Biochemist: This site on a DinB superfamily protein from Ekhidna mixes greasy side chains with lysines and arginines. A binder has to cover the former without stranding the charges away from water. The target sequence is MKKTINEKLKRLEADQEKMFRSIEGISEEKLSDQSYGWSIIQVMSHLNDAETASLKYMQKKVQAGDKMQDSGIGNAFRMRLTNMALKSSLKWKAPSYISNPPAYPLNEMKSKWAETRKAIQQFVDEYPEQWMDKLVYKHPMGGRQNLERAVDSFIYHQIHHLHQIKRIKKQLGL

Our 65-residue minibinder starts as SLEELTEMLIKKFLPIFLKSYKKDINDNDKDYKEYYDDAIVSIPEAAKMYTVALVLLAKEILAAQ

Backbone model:
Amino acid sequence: MKKTINEKLKRLEADQEKMFRSIEGISEEKLSDQSYGWSIIQVMSHLNDAETASLKYMQKKVQAGDKMQDSGIGNAFRMRLTNMALKSSLKWKAPSYISNPPAYPLNEMKSKWAETRKAIQQFVDEYPEQWMDKLVYKHPMGGRQNLERAVDSFIYHQIHHLHQIKRIKKQLGL
Amino acid sequence: SLEELTEMLIKKFLPIFLKSYKKDINDNDKDYKEYYDDAIVSIPEAAKMYTVALVLLAKEILAAQ
């Protein structure tokens, strides 16, 4: 169980490294350009904020221990469908009340995101094996999920926003 | 056919998923709202996402045959 989750965390990191390589050489001015909506930095900042919020929720929820509900097939099915939509290149509008994720210089953005990823890895490392099937997470669209499916959601959320970054690059002539 | 399967999946599952989504955004989970309030999308936007997912599911089912 933890071996599979750790492989997924390694994939998440590898995909992030690919994302960073895809923006190498882009000036800070272009990375912060909002002419077409969120800037590339804001997309990255949003990803970090979503992972931070997810971690804080799970850190609170895990305190319920054995009282957490067990995962069922319905939980998995709804999350699978959410992830299929997220990994597709089809565009859907950002929520109207999310106006501007915070922006940072690229190196600061990378540092903040690395701190979040380290904290997620530590949470997974410390997570009791006996609770792997507990509903420790609640996804905004997918509903309540276990730890493995929370990590799946990080992977597909990043893929979803990688499509967005690719569109911004095209719009900027990059 | 893809159209028939897609229509069947949407008719069966879209109302169920929207009911679950409405329940999720209205429940009294203070920890969830504290950390996720900005992630809540409108009901029409949620319906669009679930519809896309069900179209993709229909395609996967037919491709697996």

Structural biologist: All the structures and binding changes here are computed predictions, not measurements.

Biochemist: The first design makes the replacements D24A, I40M, Y50N and A53R. Binder D24 pairs with target R78 and contacts K138, while binder Y50 hydrogen-bonds to target R78 and the M141 backbone. Binder A53 rests on target L81, and binder I40 has no steady partner. Does predicted affinity improve?

Structural biologist: No, it is far poorer, and the binder cannot be placed reliably. Losing partners for target R78 or crowding L81 could explain that, but the effects are inseparable.

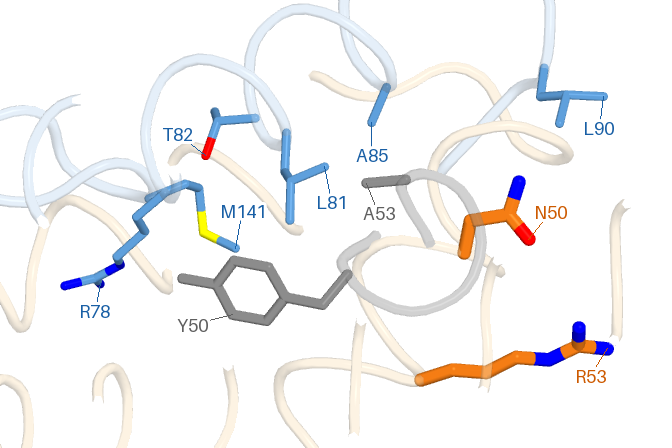
Binder A53R and Y50N on the earlier pose, old side chains gray and new orange, with target R78, L81 and M141 in blue. Here and below, any dashes link polar atoms that lie close in one sampled model; a bond that most other predictions lack is treated as absent in the text.

Biochemist: Binder A46 touches target M141, and binder M49 lies against target T82, A85, W92 and M141. With A46G and M49L, is binding tighter or looser?

Structural biologist: Neither; it is predicted to be about the same, so the start remains the running best. Glycine loses its contact, while leucine trades target T82 for L86 and probably covers the hydrophobic patch comparably.

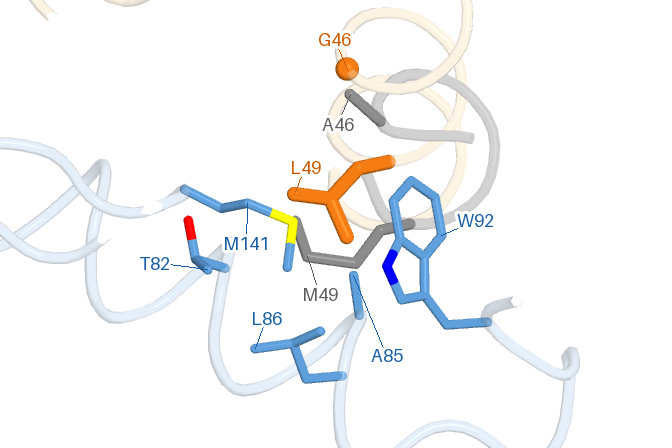
Binder M49L and A46G beside target T82, A85, L86, W92 and M141.

Biochemist: How does A39V fare, replacing a binder loop alanine that sits on target P140?

Structural biologist: About equally in the prediction, and it is not kept. Valine finds no lasting partner, though contacts gained elsewhere may compensate.

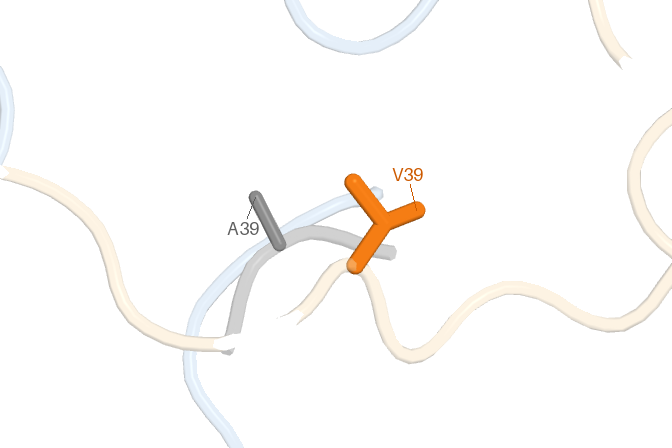
Binder A39V, with no target residue near enough to draw.

Biochemist: Next come S20Q, A39K, I40K and L57A. Besides the loop positions we have met, these change binder S20, grazing target R78, and binder L57, against target F77 and L81. Is affinity better?

Structural biologist: No, predicted affinity is about equal, so the start stays. Glutamine rests on target R78, lysine 39 on Y97 and alanine on M84, while lysine 40 remains free. Gains and losses may cancel.

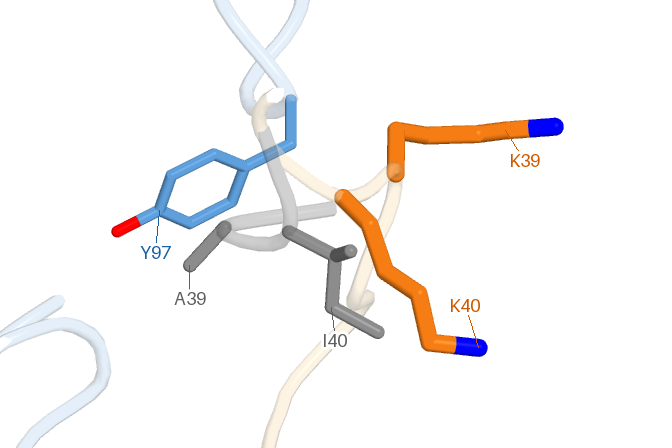
Binder A39K and I40K near target Y97.

Biochemist: Does I40W alone, at that unengaged binder loop position, tighten or loosen binding?

Structural biologist: It tightens predicted binding and becomes the running best. Tryptophan lies against target K138 and P140, and its backbone hydrogen-bonds to target S96. The large ring plausibly reaches surface that isoleucine misses here.

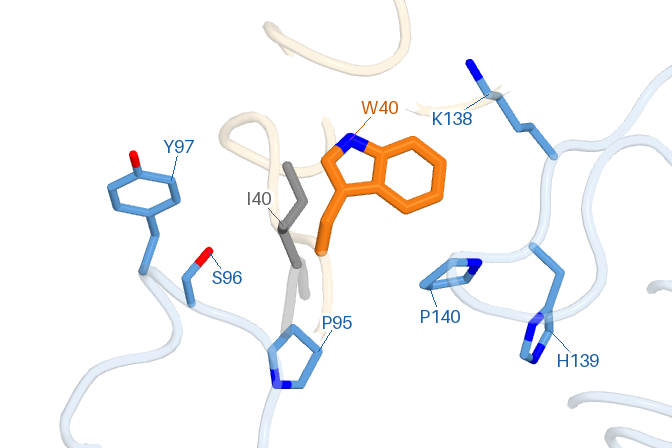
Binder I40W among target S96, K138 and P140.

Biochemist: Binder loop residue D29 now hydrogen-bonds to target Y57 and forms salt bridges with K61, K138 and R144. Binder A46 still touches target M141. How do D29E and A46W fare together?

Structural biologist: Worse in the prediction, so both are dropped. Glutamate holds none of those partners, and tryptophan only brushes target M141. The acid may be too long or the ring too bulky.

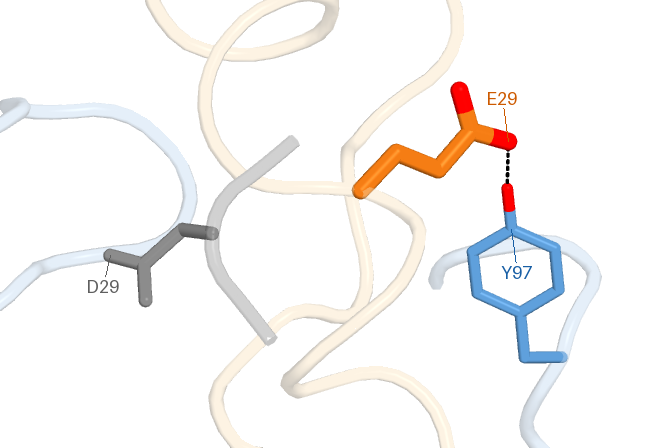
Binder D29E with target Y97, the old binder overlaid on the new pose.

Biochemist: Does D29N alone, replacing that same salt-bridging aspartate, improve affinity?

Structural biologist: No, predicted affinity is poorer, and aspartate stays. Asparagine makes no stable contact, and binder D27 loses its bridges to target K138 and R144. Asparagine keeps the size and glutamate the charge, so this position seems to need both.

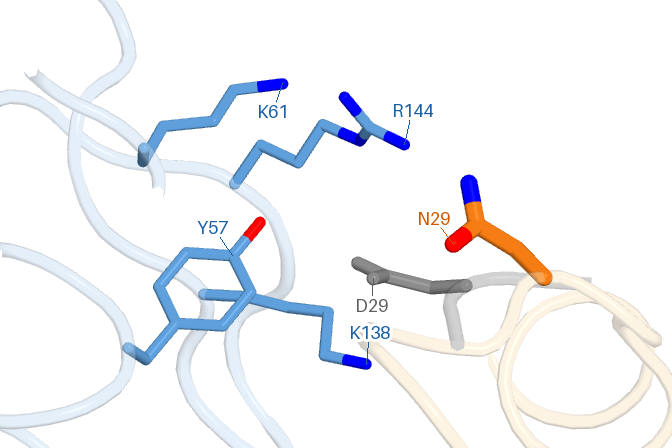
Binder D29N with target Y57, K61, K138 and R144.

Biochemist: Binder Y21 in helix 1 leans on target M141. Binder Y36 in helix 2 contacts target A53, S54 and Y57, hydrogen-bonding to the serine. Do Y21H and Y36F make binding tighter or looser?

Structural biologist: Far tighter, as modelled, and both enter the running best. Histidine keeps target M141 and adds a hydrogen bond to R78. Phenylalanine keeps the packing, suggesting that the hydroxyl is dispensable. Binder V41 also gains a backbone hydrogen bond with target P140. Neither replacement can take the credit alone.

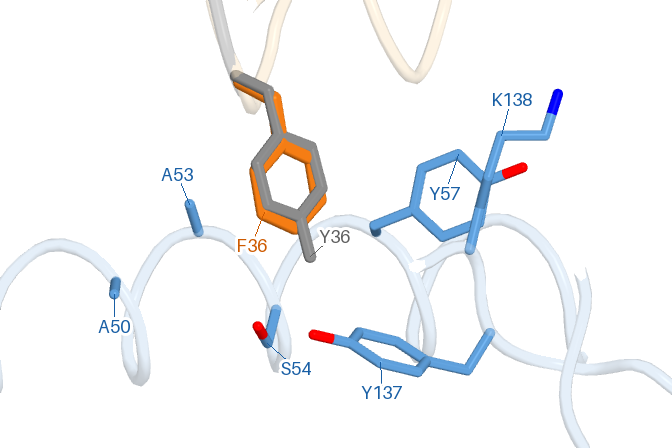
Binder Y36F against target A53, S54 and Y57.

Biochemist: Binder D27 pairs with target K138 and R144, binder Y32 lies on target Y57 and K138, and binder A53 meets target L81. Binder L62 has no steady contact. How does a design with D27E, Y32F, A53G and L62K fare?

Structural biologist: Far worse, with no dependable predicted pose, so it is set aside. A longer acid might misalign the salt bridges, and glycine might loosen helix 3, but the cause is unresolved.

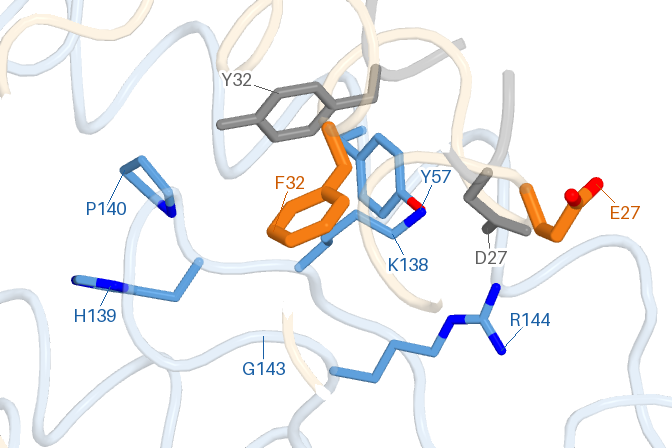
Binder Y32F and D27E on the earlier pose, near target Y57, K138 and R144.

Biochemist: Binder F17 in helix 1 covers target F77, R78 and L81. Does F17L give better affinity than the running best?

Structural biologist: Yes, better predicted affinity, and it carries forward. Leucine retains target R78 and L81, while binder H21 gains a hydrogen bond to the target M141 backbone. Perhaps the smaller hydrophobe lets its neighbours settle.

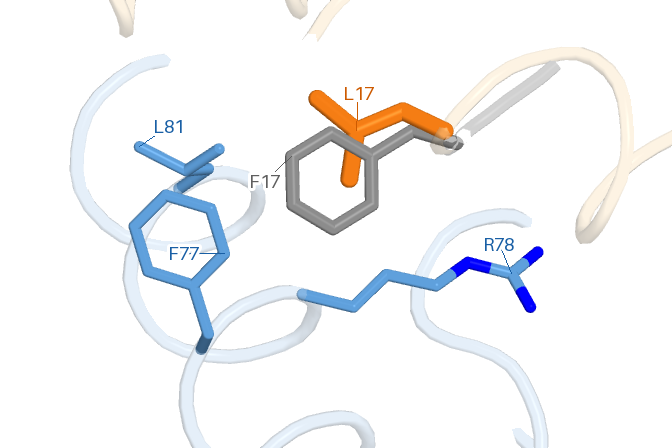
Binder F17L beside target F77, R78 and L81.

Biochemist: In the binder loop, D37 touches target Y97. Binder V41 contacts target W92 and M141, besides its backbone bond to P140. With D37G and V41S, is binding tighter or looser?

Structural biologist: Far looser by prediction, with no trustworthy placement, so neither is kept. Serine removes hydrophobic surface and glycine adds flexibility; either might unsettle the loop.

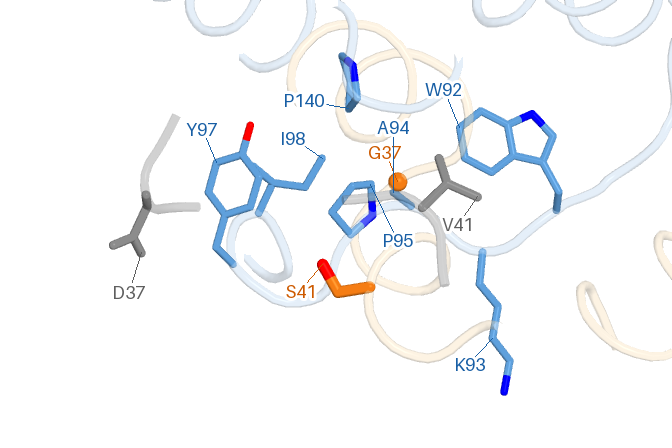
Binder V41S and D37G on the earlier pose, near target W92, Y97 and P140.

Biochemist: Now take S20E, H21D, Y32V and F36S. Binder S20 and H21 contact target R78, the histidine also holding M141. Binder Y32 lies on target Y57 and K138, and binder F36 on target A53, S54 and Y57. How does this fare?

Structural biologist: Far worse in the prediction, so the running best stands. The binder shifts. Aspartate pairs with target R78, but glutamate has no partner, valine keeps only target Y57, and serine merely skims target A50. Lost aromatic packing is a plausible contributor.

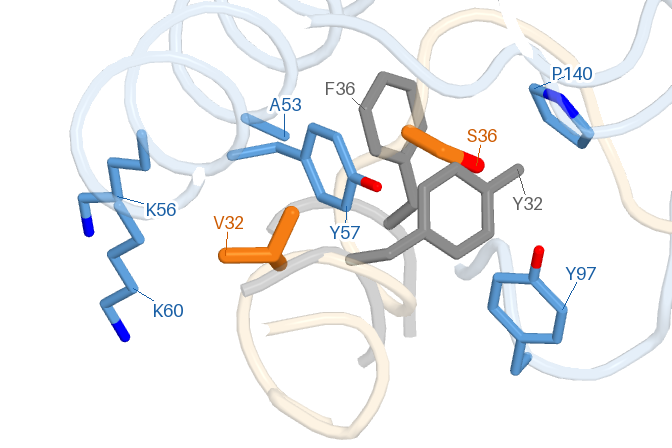
Binder F36S and Y32V with target A53, Y57 and P140, the old binder overlaid on the new pose.

Biochemist: Another design combines S20E, Y32F, D37G and W40I. On the target, the serine touches R78, the tyrosine Y57 and K138, the aspartate Y97, and the tryptophan K138 and P140. Is affinity better?

Structural biologist: Yes, predicted affinity improves, making this the running best. On the target, glutamate still lies against R78 and phenylalanine adds P140; glycine makes no contact, and isoleucine only grazes P95, K138 and P140. The phenylalanine may help, but nothing isolates it. Tolerance of D37G here points toward V41S as the earlier problem, although the backgrounds differ.

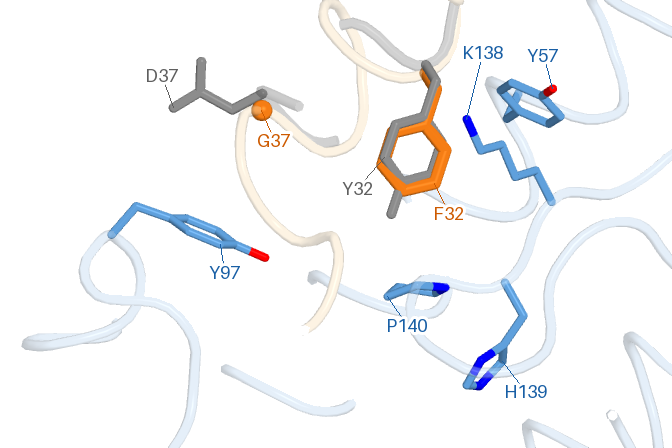
Binder Y32F and D37G with target Y57, Y97, K138 and P140.

Biochemist: Binder A53 in helix 3 still rests on target L81. Does A53S bind more tightly or more loosely?

Structural biologist: Neither; it is expected to bind about as well, and alanine stays. Serine hydrogen-bonds to the backbone of target L81 and A85, but salt bridges to target K61 disappear elsewhere. The new bonds may only repay the cost of stripping water from the hydroxyl.

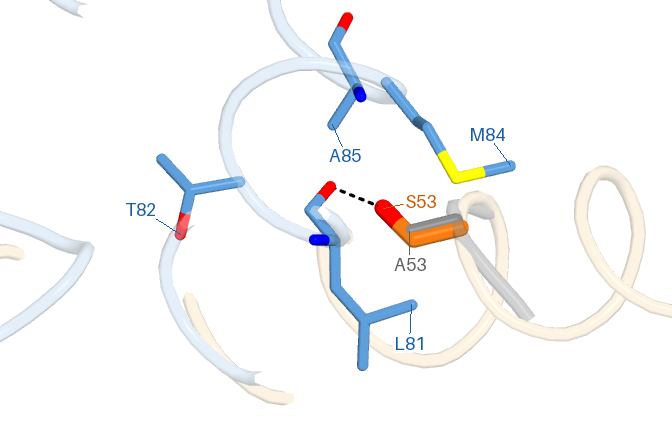
Binder A53S beside target L81, T82, M84 and A85.

Biochemist: Binder E20 lies along target R78, and binder F36 now nestles among target A53, S54, Y57, Y137 and P140. How do E20M and F36T fare?

Structural biologist: Worse, as computed, and they are discarded. Methionine retains target R78, but threonine reaches only target A53. Together with the design containing F36S, this suggests that the site wants a ring to fill it.

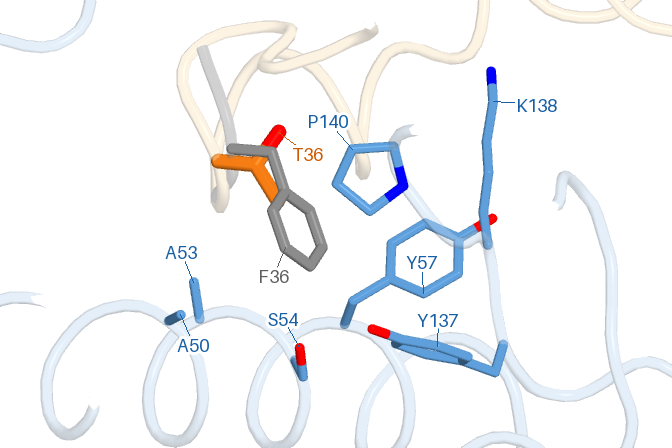
Binder F36T among target A53, S54, Y57, Y137 and P140.

Biochemist: Binder K12 and P44 lack steady contacts, binder I40 grazes target P95, K138 and P140, and binder A53 meets target L81. Do K12I, I40K, P44E and A53G improve affinity?

Structural biologist: No, predicted affinity is poorer, so none is kept. Positions 12 and 44 remain unengaged, lysine skims target P95, and glycine scarcely reaches L81, M84 and A85. The hydrogen bonds from binder H21 to target R78 and from binder V41 to target P140 vanish. Both designs containing A53G do worse, hinting that the methyl matters, though neither tests it alone.

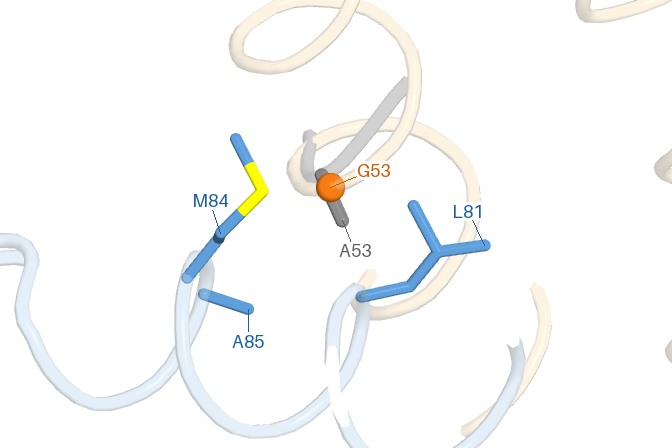
Binder A53G near target L81, M84 and A85.

Biochemist: Binder V41 touches target M141 and bonds through its backbone to target P140. Does V41W tighten or loosen binding?

Structural biologist: Neither; modelled binding is about equal, so valine stays. Tryptophan preserves the backbone bond and spreads over target W92, K93, A94, P95, P140 and M141. The contacts do not clearly explain why that wider coverage brings no gain.

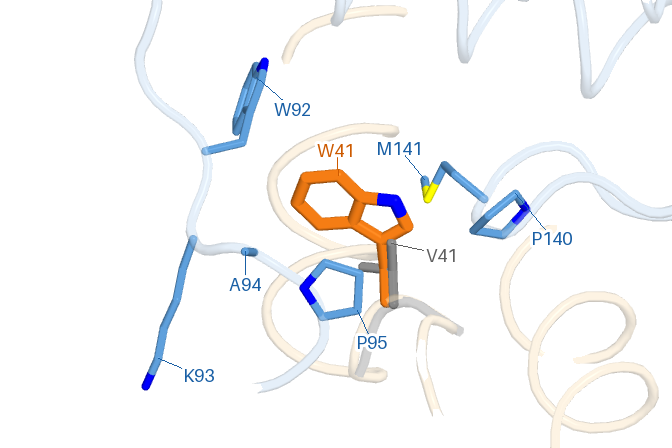
Binder V41W with target W92, K93, A94, P95, P140 and M141.

Biochemist: Which design is best overall?

Structural biologist: The one carrying F17L, S20E, Y21H, Y32F, Y36F and D37G, with isoleucine back at position 40. It is predicted to bind far better than the start, with a confidently modelled interface. Its sequence is SLEELTEMLIKKFLPILLKEHKKDINDNDKDFKEYFGDAIVSIPEAAKMYTVALVLLAKEILAAQ

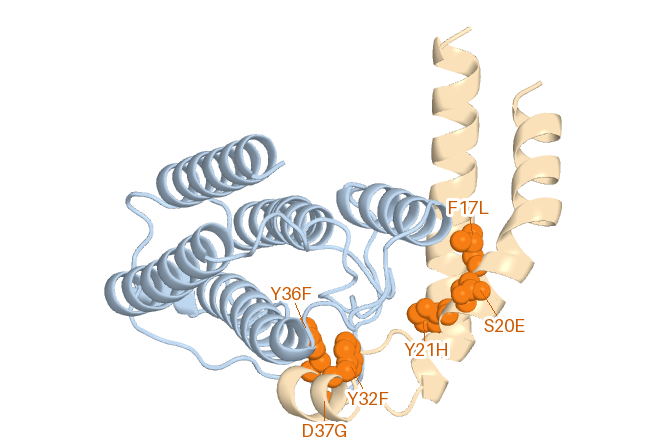
The final complex, target pale blue and binder pale orange, with side chains that differ from the start as orange spheres.

Biochemist: So what does this target want from a binder?

Structural biologist: The predictions favor well-placed acids beside fitted hydrophobic surfaces. Aspartates at binder positions 24, 27, 29 and 31 meet the target's basic R78, K138, R144 and K61, with the clearest evidence for aspartate at 29. Phenylalanines at binder 32 and 36 cover target Y57 and P140, and histidine at binder 21 links target R78 and M141, though these arrive alongside other replacements.

They also favor leucine at binder 17 against target F77 and L81, a small alanine or serine at binder 53, and hydrophobic side chains at binder 41 and 49 around target M141 and W92. They disfavor neutralizing binder D29 and, less certainly, lengthening the acids at 27 or 29, putting small polar residues at 36 or 41, or placing glycine or arginine at 53. Extra contact alone does not ensure better predicted binding.